The target is a DUF3846 domain-containing protein from Frankia.

Target sequence: MSASITGIRLPADRDRPPEVITFRPRDLFLVQGIVGGPIEAVSLIEPAGTLWVNKEGLALRLPVNLRASYLARAANPTRRGVVLLGNALLVGPADAQGRDTSVAPEYRAVLLDDPARVRVDLVSTGDERRVLPVDGTWRNPFAAYAEGLHIAAAFPEAAVRLRPA

Starting minibinder: NKQDNGSEEISKEEFEELVKKYSKDGTNLEIRDDGSALFAADTDDKLVVLMYDGGKYFIDEFDKDLNDIR

Structure prediction before any mutation:
């Protein structure tokens, strides 16, 4: 009954690029296959979404996923020190029935559409959404996340959000 | 460490020293329900990850040069 949704696979192996994945929202076996075991959700605030990772990643000694870790820290200021292990699947926020939704277009625009450069916005996640653009552009979105997080150290409730330059 | 980018086991004392050393840099300790823990710190040029699981302590380090842009 449910239509297919789009996610982004973020391999822990930095030599493998992010990949589009199309699947049905309740395909637990596919998600478990991507992460290599039982799943754990990491909530993202801005842009909203979910990163699926292996619940047993530490016990299995899965490698650190540097890209997913920086993305999660950027999108969720309450998880600014989070470390994610193993392959990750990025999708949209859960709907009212707890189903995965398609990844937000803001993530797709910087991770899959391969813009020549990206910009960084610091976005308040409090009562009001305030946006402070950061001077500069970056070729690599994950370098942009890392630099944005460095700047955001002075703004602990701000998310680091990327957009095509 | 047998792998170029794998974790390395360290002593409890070294783990505690490193957590103390890095805690003031905006790092967060994540304690899981099973008592395992992850602690991460960004330095100027590295991400340092400290891990505790099953009575053992580990460190992993990554250069932050994700792309050589200035």
């Amino acid at each position: 009954m449910s239509a297919s949704i789009t996610g982004i696979r973020l391999p822990a192996d930095r030599d493998r690029p992010p990949e589009v994945i199309t699947f049905r929202p309740r395909d637990l076996f596919l998600v478990q296959g991507i992460v290599g075991g039982p799943i754990e959700a990491v909530s993202l605030i801005e842009p909203a979404g979910t990163l699926w990772v292996n619940k047993e990643g530490l016990a299995l000694r899965l490698p650190v996923n540097l890209r997913a870790s920086y993305l999660a820290r950027a999108a969720n200021p309450t998880r600014r020190g989070v470390v994610l292990l193993g392959n990750a699947l990025l999708v949209g926020p859960a709907d009212a029935q707890g189903r995965d939704t398609s990844v937000a277009p803001e993530y797709r625009a910087v991770l899959l559409d391969d813009p020549a450069r990206v910009r960084v916005d610091l976005v308040s996640t409090g009562d009001e959404r305030r946006v402070l653009p950061v001077d500069g552009t970056w070729r690599n979105p994950f370098a942009a996340y890392a630099e944005g997080l460095h700047i955001a150290a002075a703004f602990p409730e701000a998310a680091v959000r990327l957009r095509p330059a | 460490n047998k792998q170029d980018n794998g974790s390395e086991e360290i002593s409890k004392e070294e783990f505690e020293e490193l957590v103390k050393k890095y805690s003031k840099d905006g790092t967060n300790l994540e304690i899981r329900d099973d008592g395992s823990a992850l602690f991460a710190a960004d330095t100027d040029d590295k991400l340092v990850v400290l891990m505790y699981d099953g009575g053992k302590y580990f460190i992993d380090e990554f250069d932050k040069d994700l792309n050589d842009i200035r």

Every structure and binding effect here is computed rather than measured.

Is this binder improved by D42E?

Prediction: It appears not; little changes. On the binder's second strand, D42 forms a salt bridge with target R73, and the longer glutamate makes the same pairing. The starting design remains the incumbent, the best so far and the basis for the next mutant.

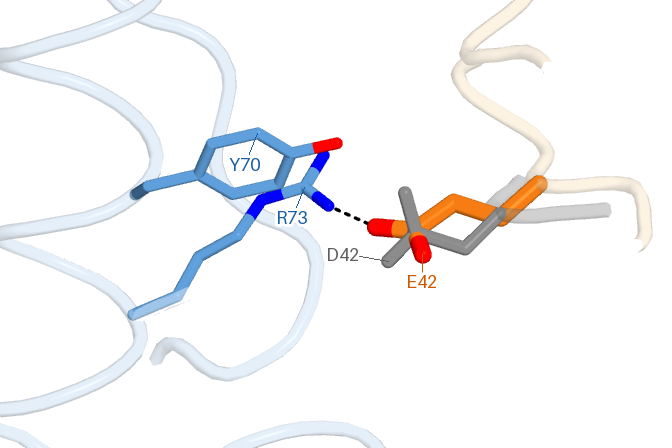
D42E beside target Y70 and R73, with the old side chain gray, the new one orange and target residues blue. The close-ups each come from a single predicted structure, whose polar contacts are dashed; a bond that most other predictions lack is treated as absent in the text.

I need a binder at least as good as the incumbent. Does the L66T mutant clear that bar?

Prediction: Yes, it matches it. The binder's loop residue L66 rests against target L66, Y70, F142 and A143, with a backbone hydrogen bond to N140. Threonine holds no lasting contact, so those interactions seem to bring little net benefit. The incumbent stays.

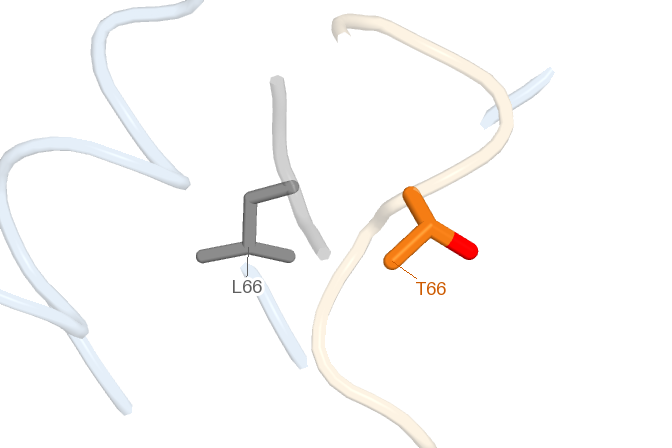
L66T, with the old binder overlaid on the new pose.

Does L66G make the binder–target association less stable?

Prediction: No, association becomes far more stable. Glycine trades leucine's contacts for a backbone hydrogen bond to target R14. The pose shifts, binder N67 also bonds to R14, and binder L47 meets target Y70. Since threonine brought no gain, glycine's backbone freedom may be what lets the loop settle. L66G is carried forward.

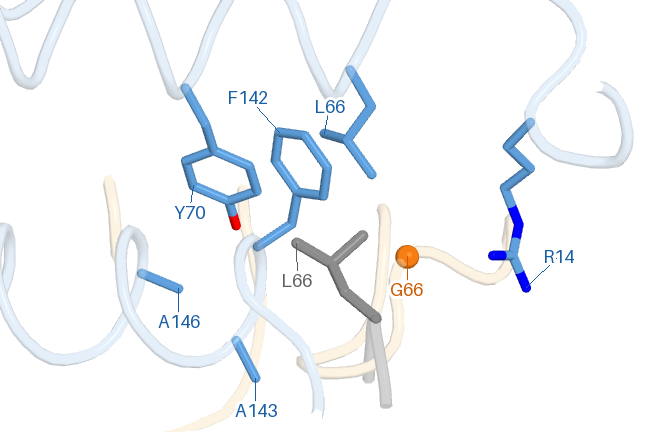
L66G among target R14, L66, Y70, F142, A143 and A146.

Is the binder improved by M51I/K64L?

Prediction: It appears not; binding worsens sharply. Binder M51, on the third strand, lies against target L58 and V64, while loop residue K64 only grazes target A143. The mutant cannot be placed reliably on the target, so there are no new contacts to explain the loss.

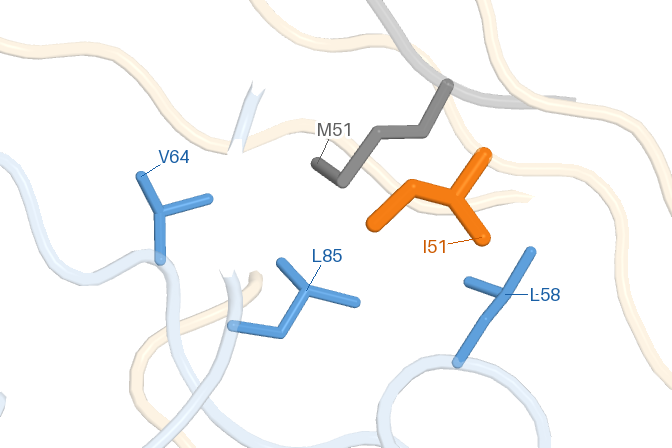
M51I near target L58, V64 and L85.

Is R32K/D65N at least as good as the incumbent?

Prediction: No, it falls short. On the binder's first strand, R32 forms a salt bridge with target E40 and a hydrogen bond to the backbone of target K55. Lysine keeps neither, perhaps because it lacks arginine's branched tip. Binder position 65 also loses its backbone bond to target R14, so either replacement could be responsible.

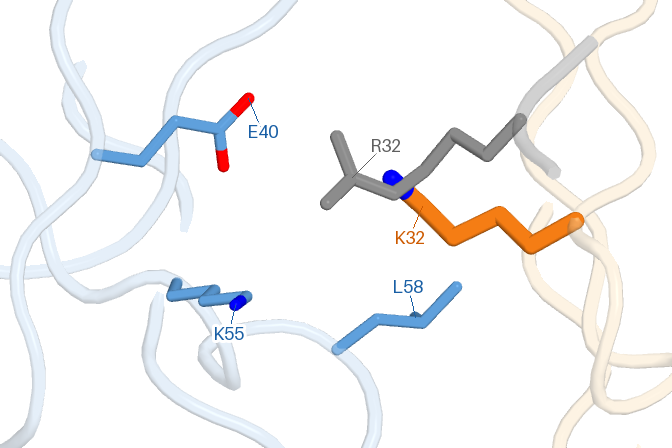
R32K beside target E40, K55 and L58.

Does D42W/D44R make the association less stable?

Prediction: No, stability is about the same. In a shifted pose, tryptophan exchanges the salt bridge for packing against target S69, Y70, R73, G81 and V83, plus hydrogen bonds to the G81 and V82 backbone, which may compensate. Binder position 44 skims target H150 either way. Neither replacement is kept.

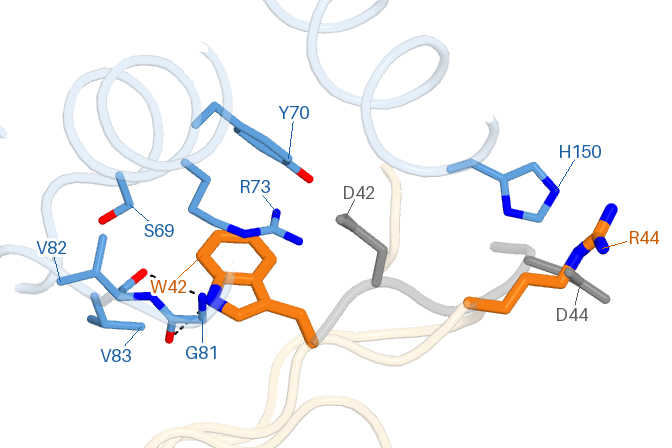
D42W/D44R with target residues including Y70, R73, G81 and H150.

Does G26K/D53A improve the binder?

Prediction: It appears so. Binder D53 gives up packing against target L58 and R61, along with its salt bridge to R61, leaving alanine in faint contact. Binder K26 just reaches target A153, where glycine had no regular partner. Elsewhere, binder N28 gains target G81 and binder S36 gains target L58, but other contacts vanish, leaving the cause unclear. Both replacements join the incumbent.

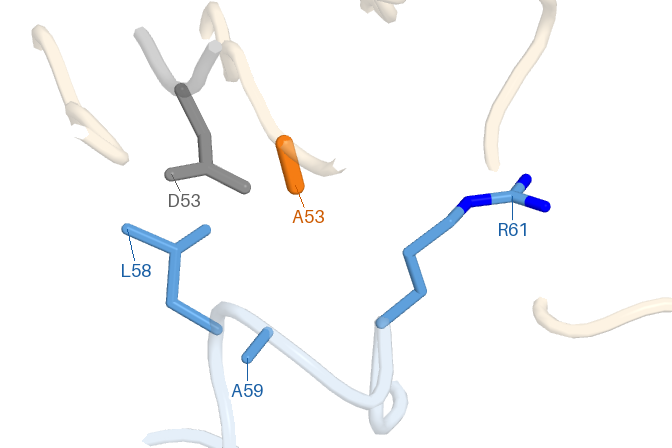
D53A beside target L58, A59 and R61.

I need to match the incumbent or beat it. Does D42L/M51R clear that bar?

Prediction: No, it falls far short. Leucine cannot keep the salt bridge to target R73. Arginine preserves methionine's contact with target L58 and bonds to the backbone of target L62, but binder R32 loses its bond to target K55. The missing polar links could hurt, as could a charge beside a nonpolar patch.

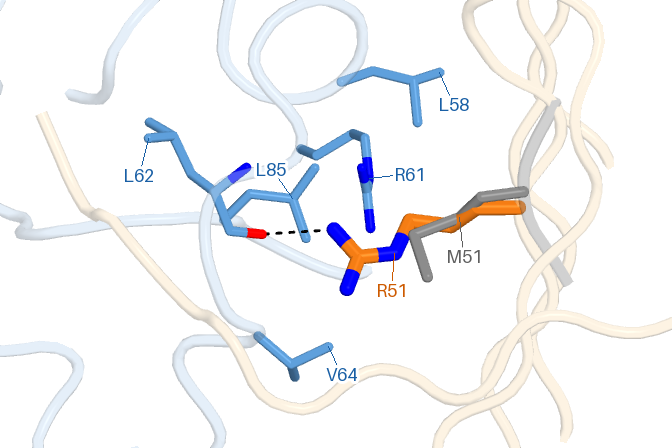
M51R among target L58, R61, L62, V64 and L85.

Does A40G/L47E destabilize the complex?

Prediction: Yes, it becomes much less stable. Binder position 47 goes from slight contact to packing against target L66 and pairing with target R73, while binder D42 loses that same arginine. The new salt bridge may simply displace the old. Binder position 40 remains marginal to the interface, though glycine could loosen its strand.

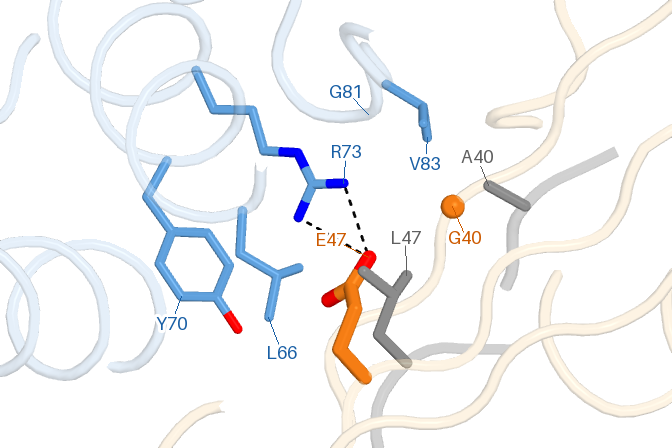
A40G/L47E with target L66, Y70, R73, G81 and V83.

Is the binder improved by N5W/K26M?

Prediction: It appears not; binding is much the same. Binder loop position 5 swaps a hydrogen bond to the backbone of target R61 for tryptophan packing against target P63, plausibly an even trade. Methionine drops lysine's glancing contact with target A153. The incumbent stands.

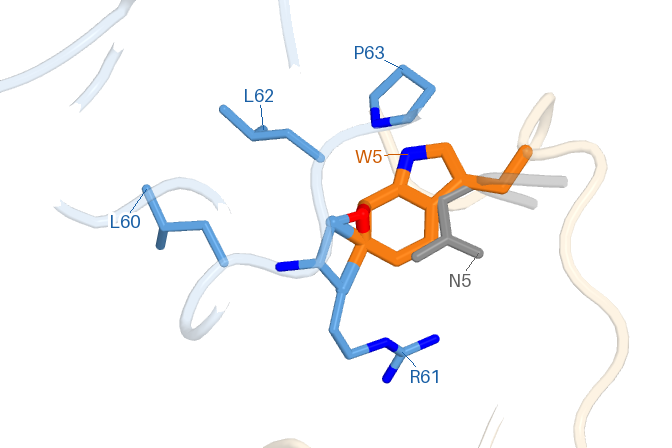
N5W beside target L60, R61, L62 and P63.

Does L38R at least equal the incumbent?

Prediction: No, it falls well short. Binder L38, on the second strand, nestles against target V83 and L85. Arginine reaches target L58 and V83 and bonds to the V83 backbone, but leaves L85. That hydrogen bond probably cannot repay the cost of drawing a charge out of water into nonpolar surroundings.

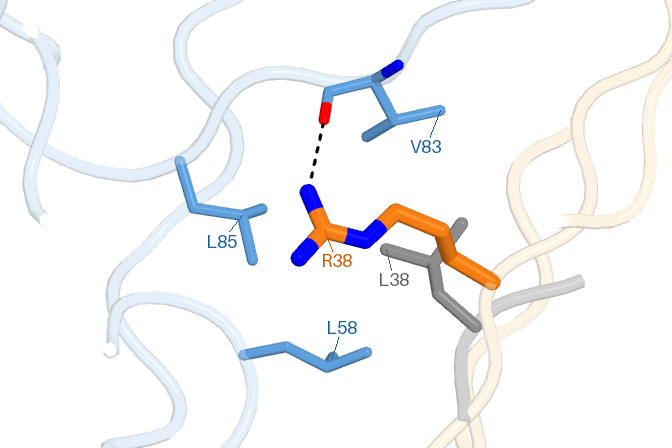
L38R with target L58, V83 and L85.

Does S36V/F62Y make the association less stable?

Prediction: Yes, it becomes less stable. Valine keeps serine's contact with target L58 and adds A59. On the binder's fourth strand, tyrosine covers target V64 and L66 just as phenylalanine does. The added hydroxyl may suit that greasy surface poorly, but binder L38 also loses target L85, and neither replacement is tested alone.

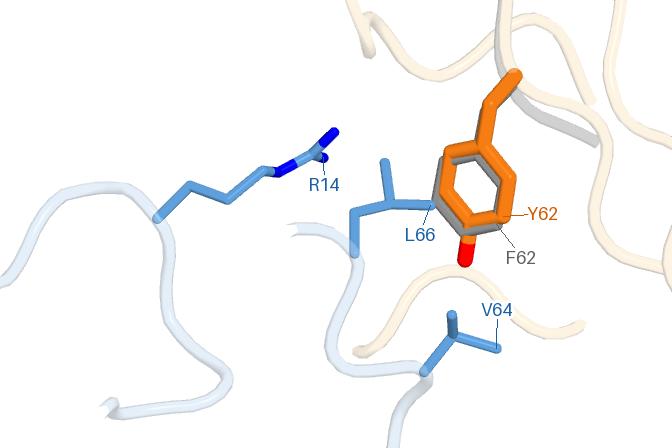
F62Y near target R14, V64 and L66.

Is the binder improved by S36W?

Prediction: It appears not; binding worsens greatly. Tryptophan spreads over target L58 and A59, where serine meets only L58, yet binder R32 loses its hydrogen bond to target K55. The large ring probably crowds this corner and disturbs its neighbors.

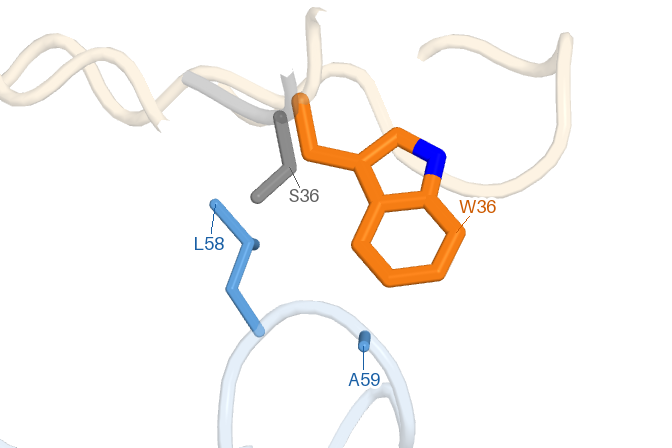
S36W beside target L58 and A59.

With the incumbent as the bar, does M51V/A53I clear it?

Prediction: Yes, it draws level, without taking over. Valine retains methionine's contact with target L58, and isoleucine sits more firmly than alanine against target A59 and R61. Binder R32 loses its salt bridge to target E40, which may offset the extra packing.

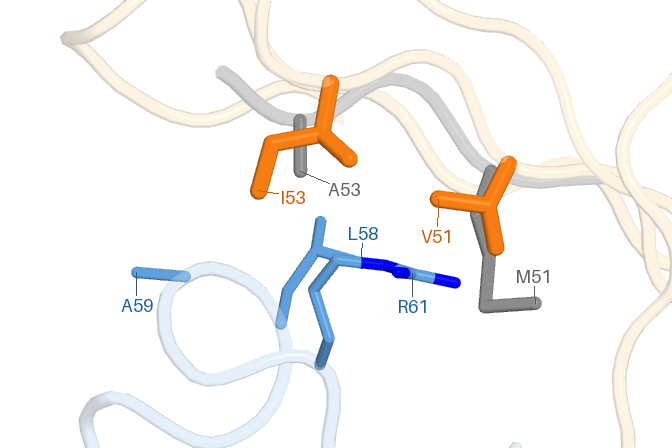
M51V/A53I with target L58, A59 and R61.

Does R32Y/D42Y make the complex less stable?

Prediction: Yes, far less stable. Neutral tyrosines replace the binder's salt-bridge partners for target E40 and R73. Removing both charges is a plausible cause, but no dependable pose emerges to show what the rings do instead.

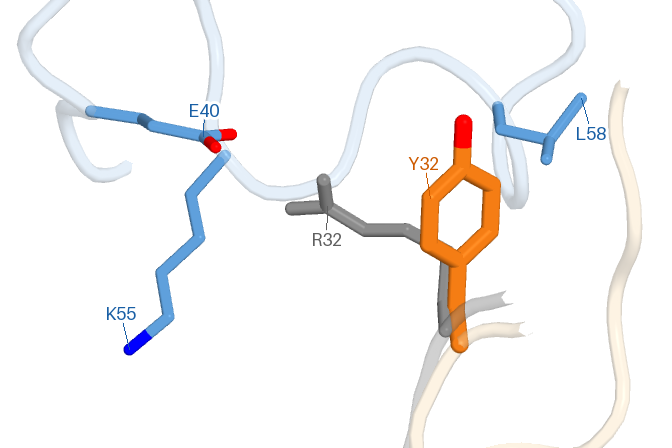
R32Y overlaid on the earlier design's pose, with target E40, K55 and L58.

Is the binder improved by D60Q/K64L?

Prediction: It appears so. Binder position 60 brushes target V64 before and after, while L64 lightly touches target Y70 and A146, where lysine had no lasting contact. Such slight contacts explain little, though shedding charge near nonpolar surface may help. Both replacements are kept, and the presence of K64L here casts suspicion on M51I in the earlier pair.

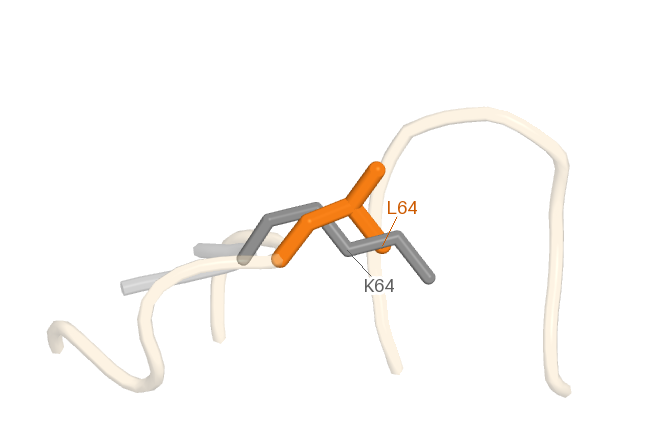
K64L in the binder's loop.

Is S36N/F58E at least as good as the incumbent?

Prediction: Yes, it matches it. Asparagine meets target L58 as serine does. Binder F58 leans on target R61, whereas glutamate forms a salt bridge with it, suggesting that this arginine accepts either kind of partner. The incumbent is unchanged.

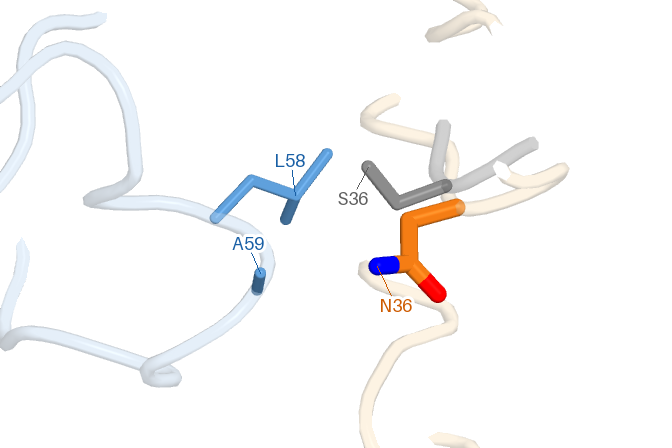
S36N beside target L58 and A59.

Does Q3T/G66M make the association less stable?

Prediction: Yes, stability drops. Threonine firms up glutamine's faint contact with target R61. Methionine abandons glycine's bond to target R14 for packing against target Y70, F142, A143 and A146 and a backbone bond to N140. This echoes the starting leucine and may restore a less favorable loop arrangement, although Q3T could contribute.

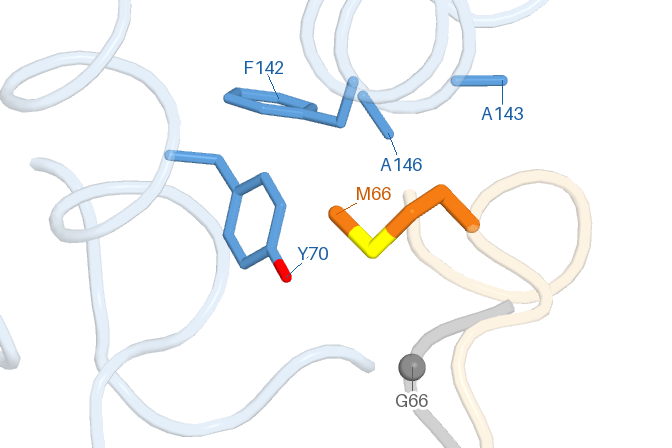
G66M with target Y70, F142, A143 and A146, the old binder overlaid on the new pose.

Does A40S/A53S improve the binder?

Prediction: It appears not; little changes. Both alanines make only light contact. Binder S40 adds a hydrogen bond to the backbone of target G81, and binder S53 bonds to target L58 and R61. These bonds may merely replace ones to water, and the serines are not kept.

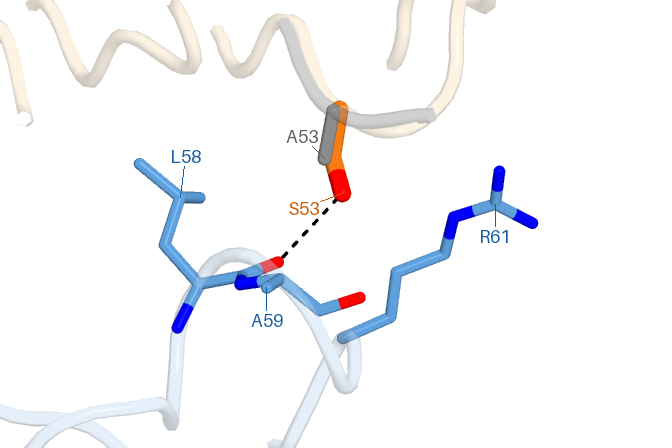
A53S beside target L58, A59 and R61.

The best design overall carries G26K/D53A/D60Q/K64L/L66G. It is predicted to bind far better than the start, with a confidently modelled interface.

Final sequence: NKQDNGSEEISKEEFEELVKKYSKDKTNLEIRDDGSALFAADTDDKLVVLMYAGGKYFIQEFDLDGNDIR

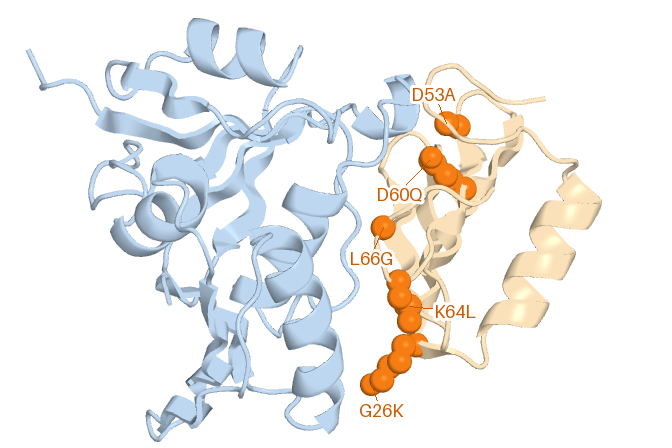
The final complex, with the target pale blue, the binder pale orange and side chains that differ from the start as orange spheres.

For this target, the predictions favor a binder sheet with a nonpolar center and charged anchors around it. Binder L38, V49, M51 and F62 cover target L58, V64, L66, V83 and L85. An arginine at binder position 32 links target E40 and K55, and an acid at 42 pairs with target R73, though tryptophan is tolerated there alongside D44R. Binder position 58 can meet target R61 with a ring or, alongside S36N, an acid.

In the binder's loop, the predictions prefer glycine at 66, bonded to target R14, over larger residues with more packing. G26K/D53A and D60Q/K64L are favored as pairs, with individual credit unresolved. The clearest things to avoid are arginine at binder position 38 and a bulky ring at 36, and both mutants that replace binder R32 also fare worse.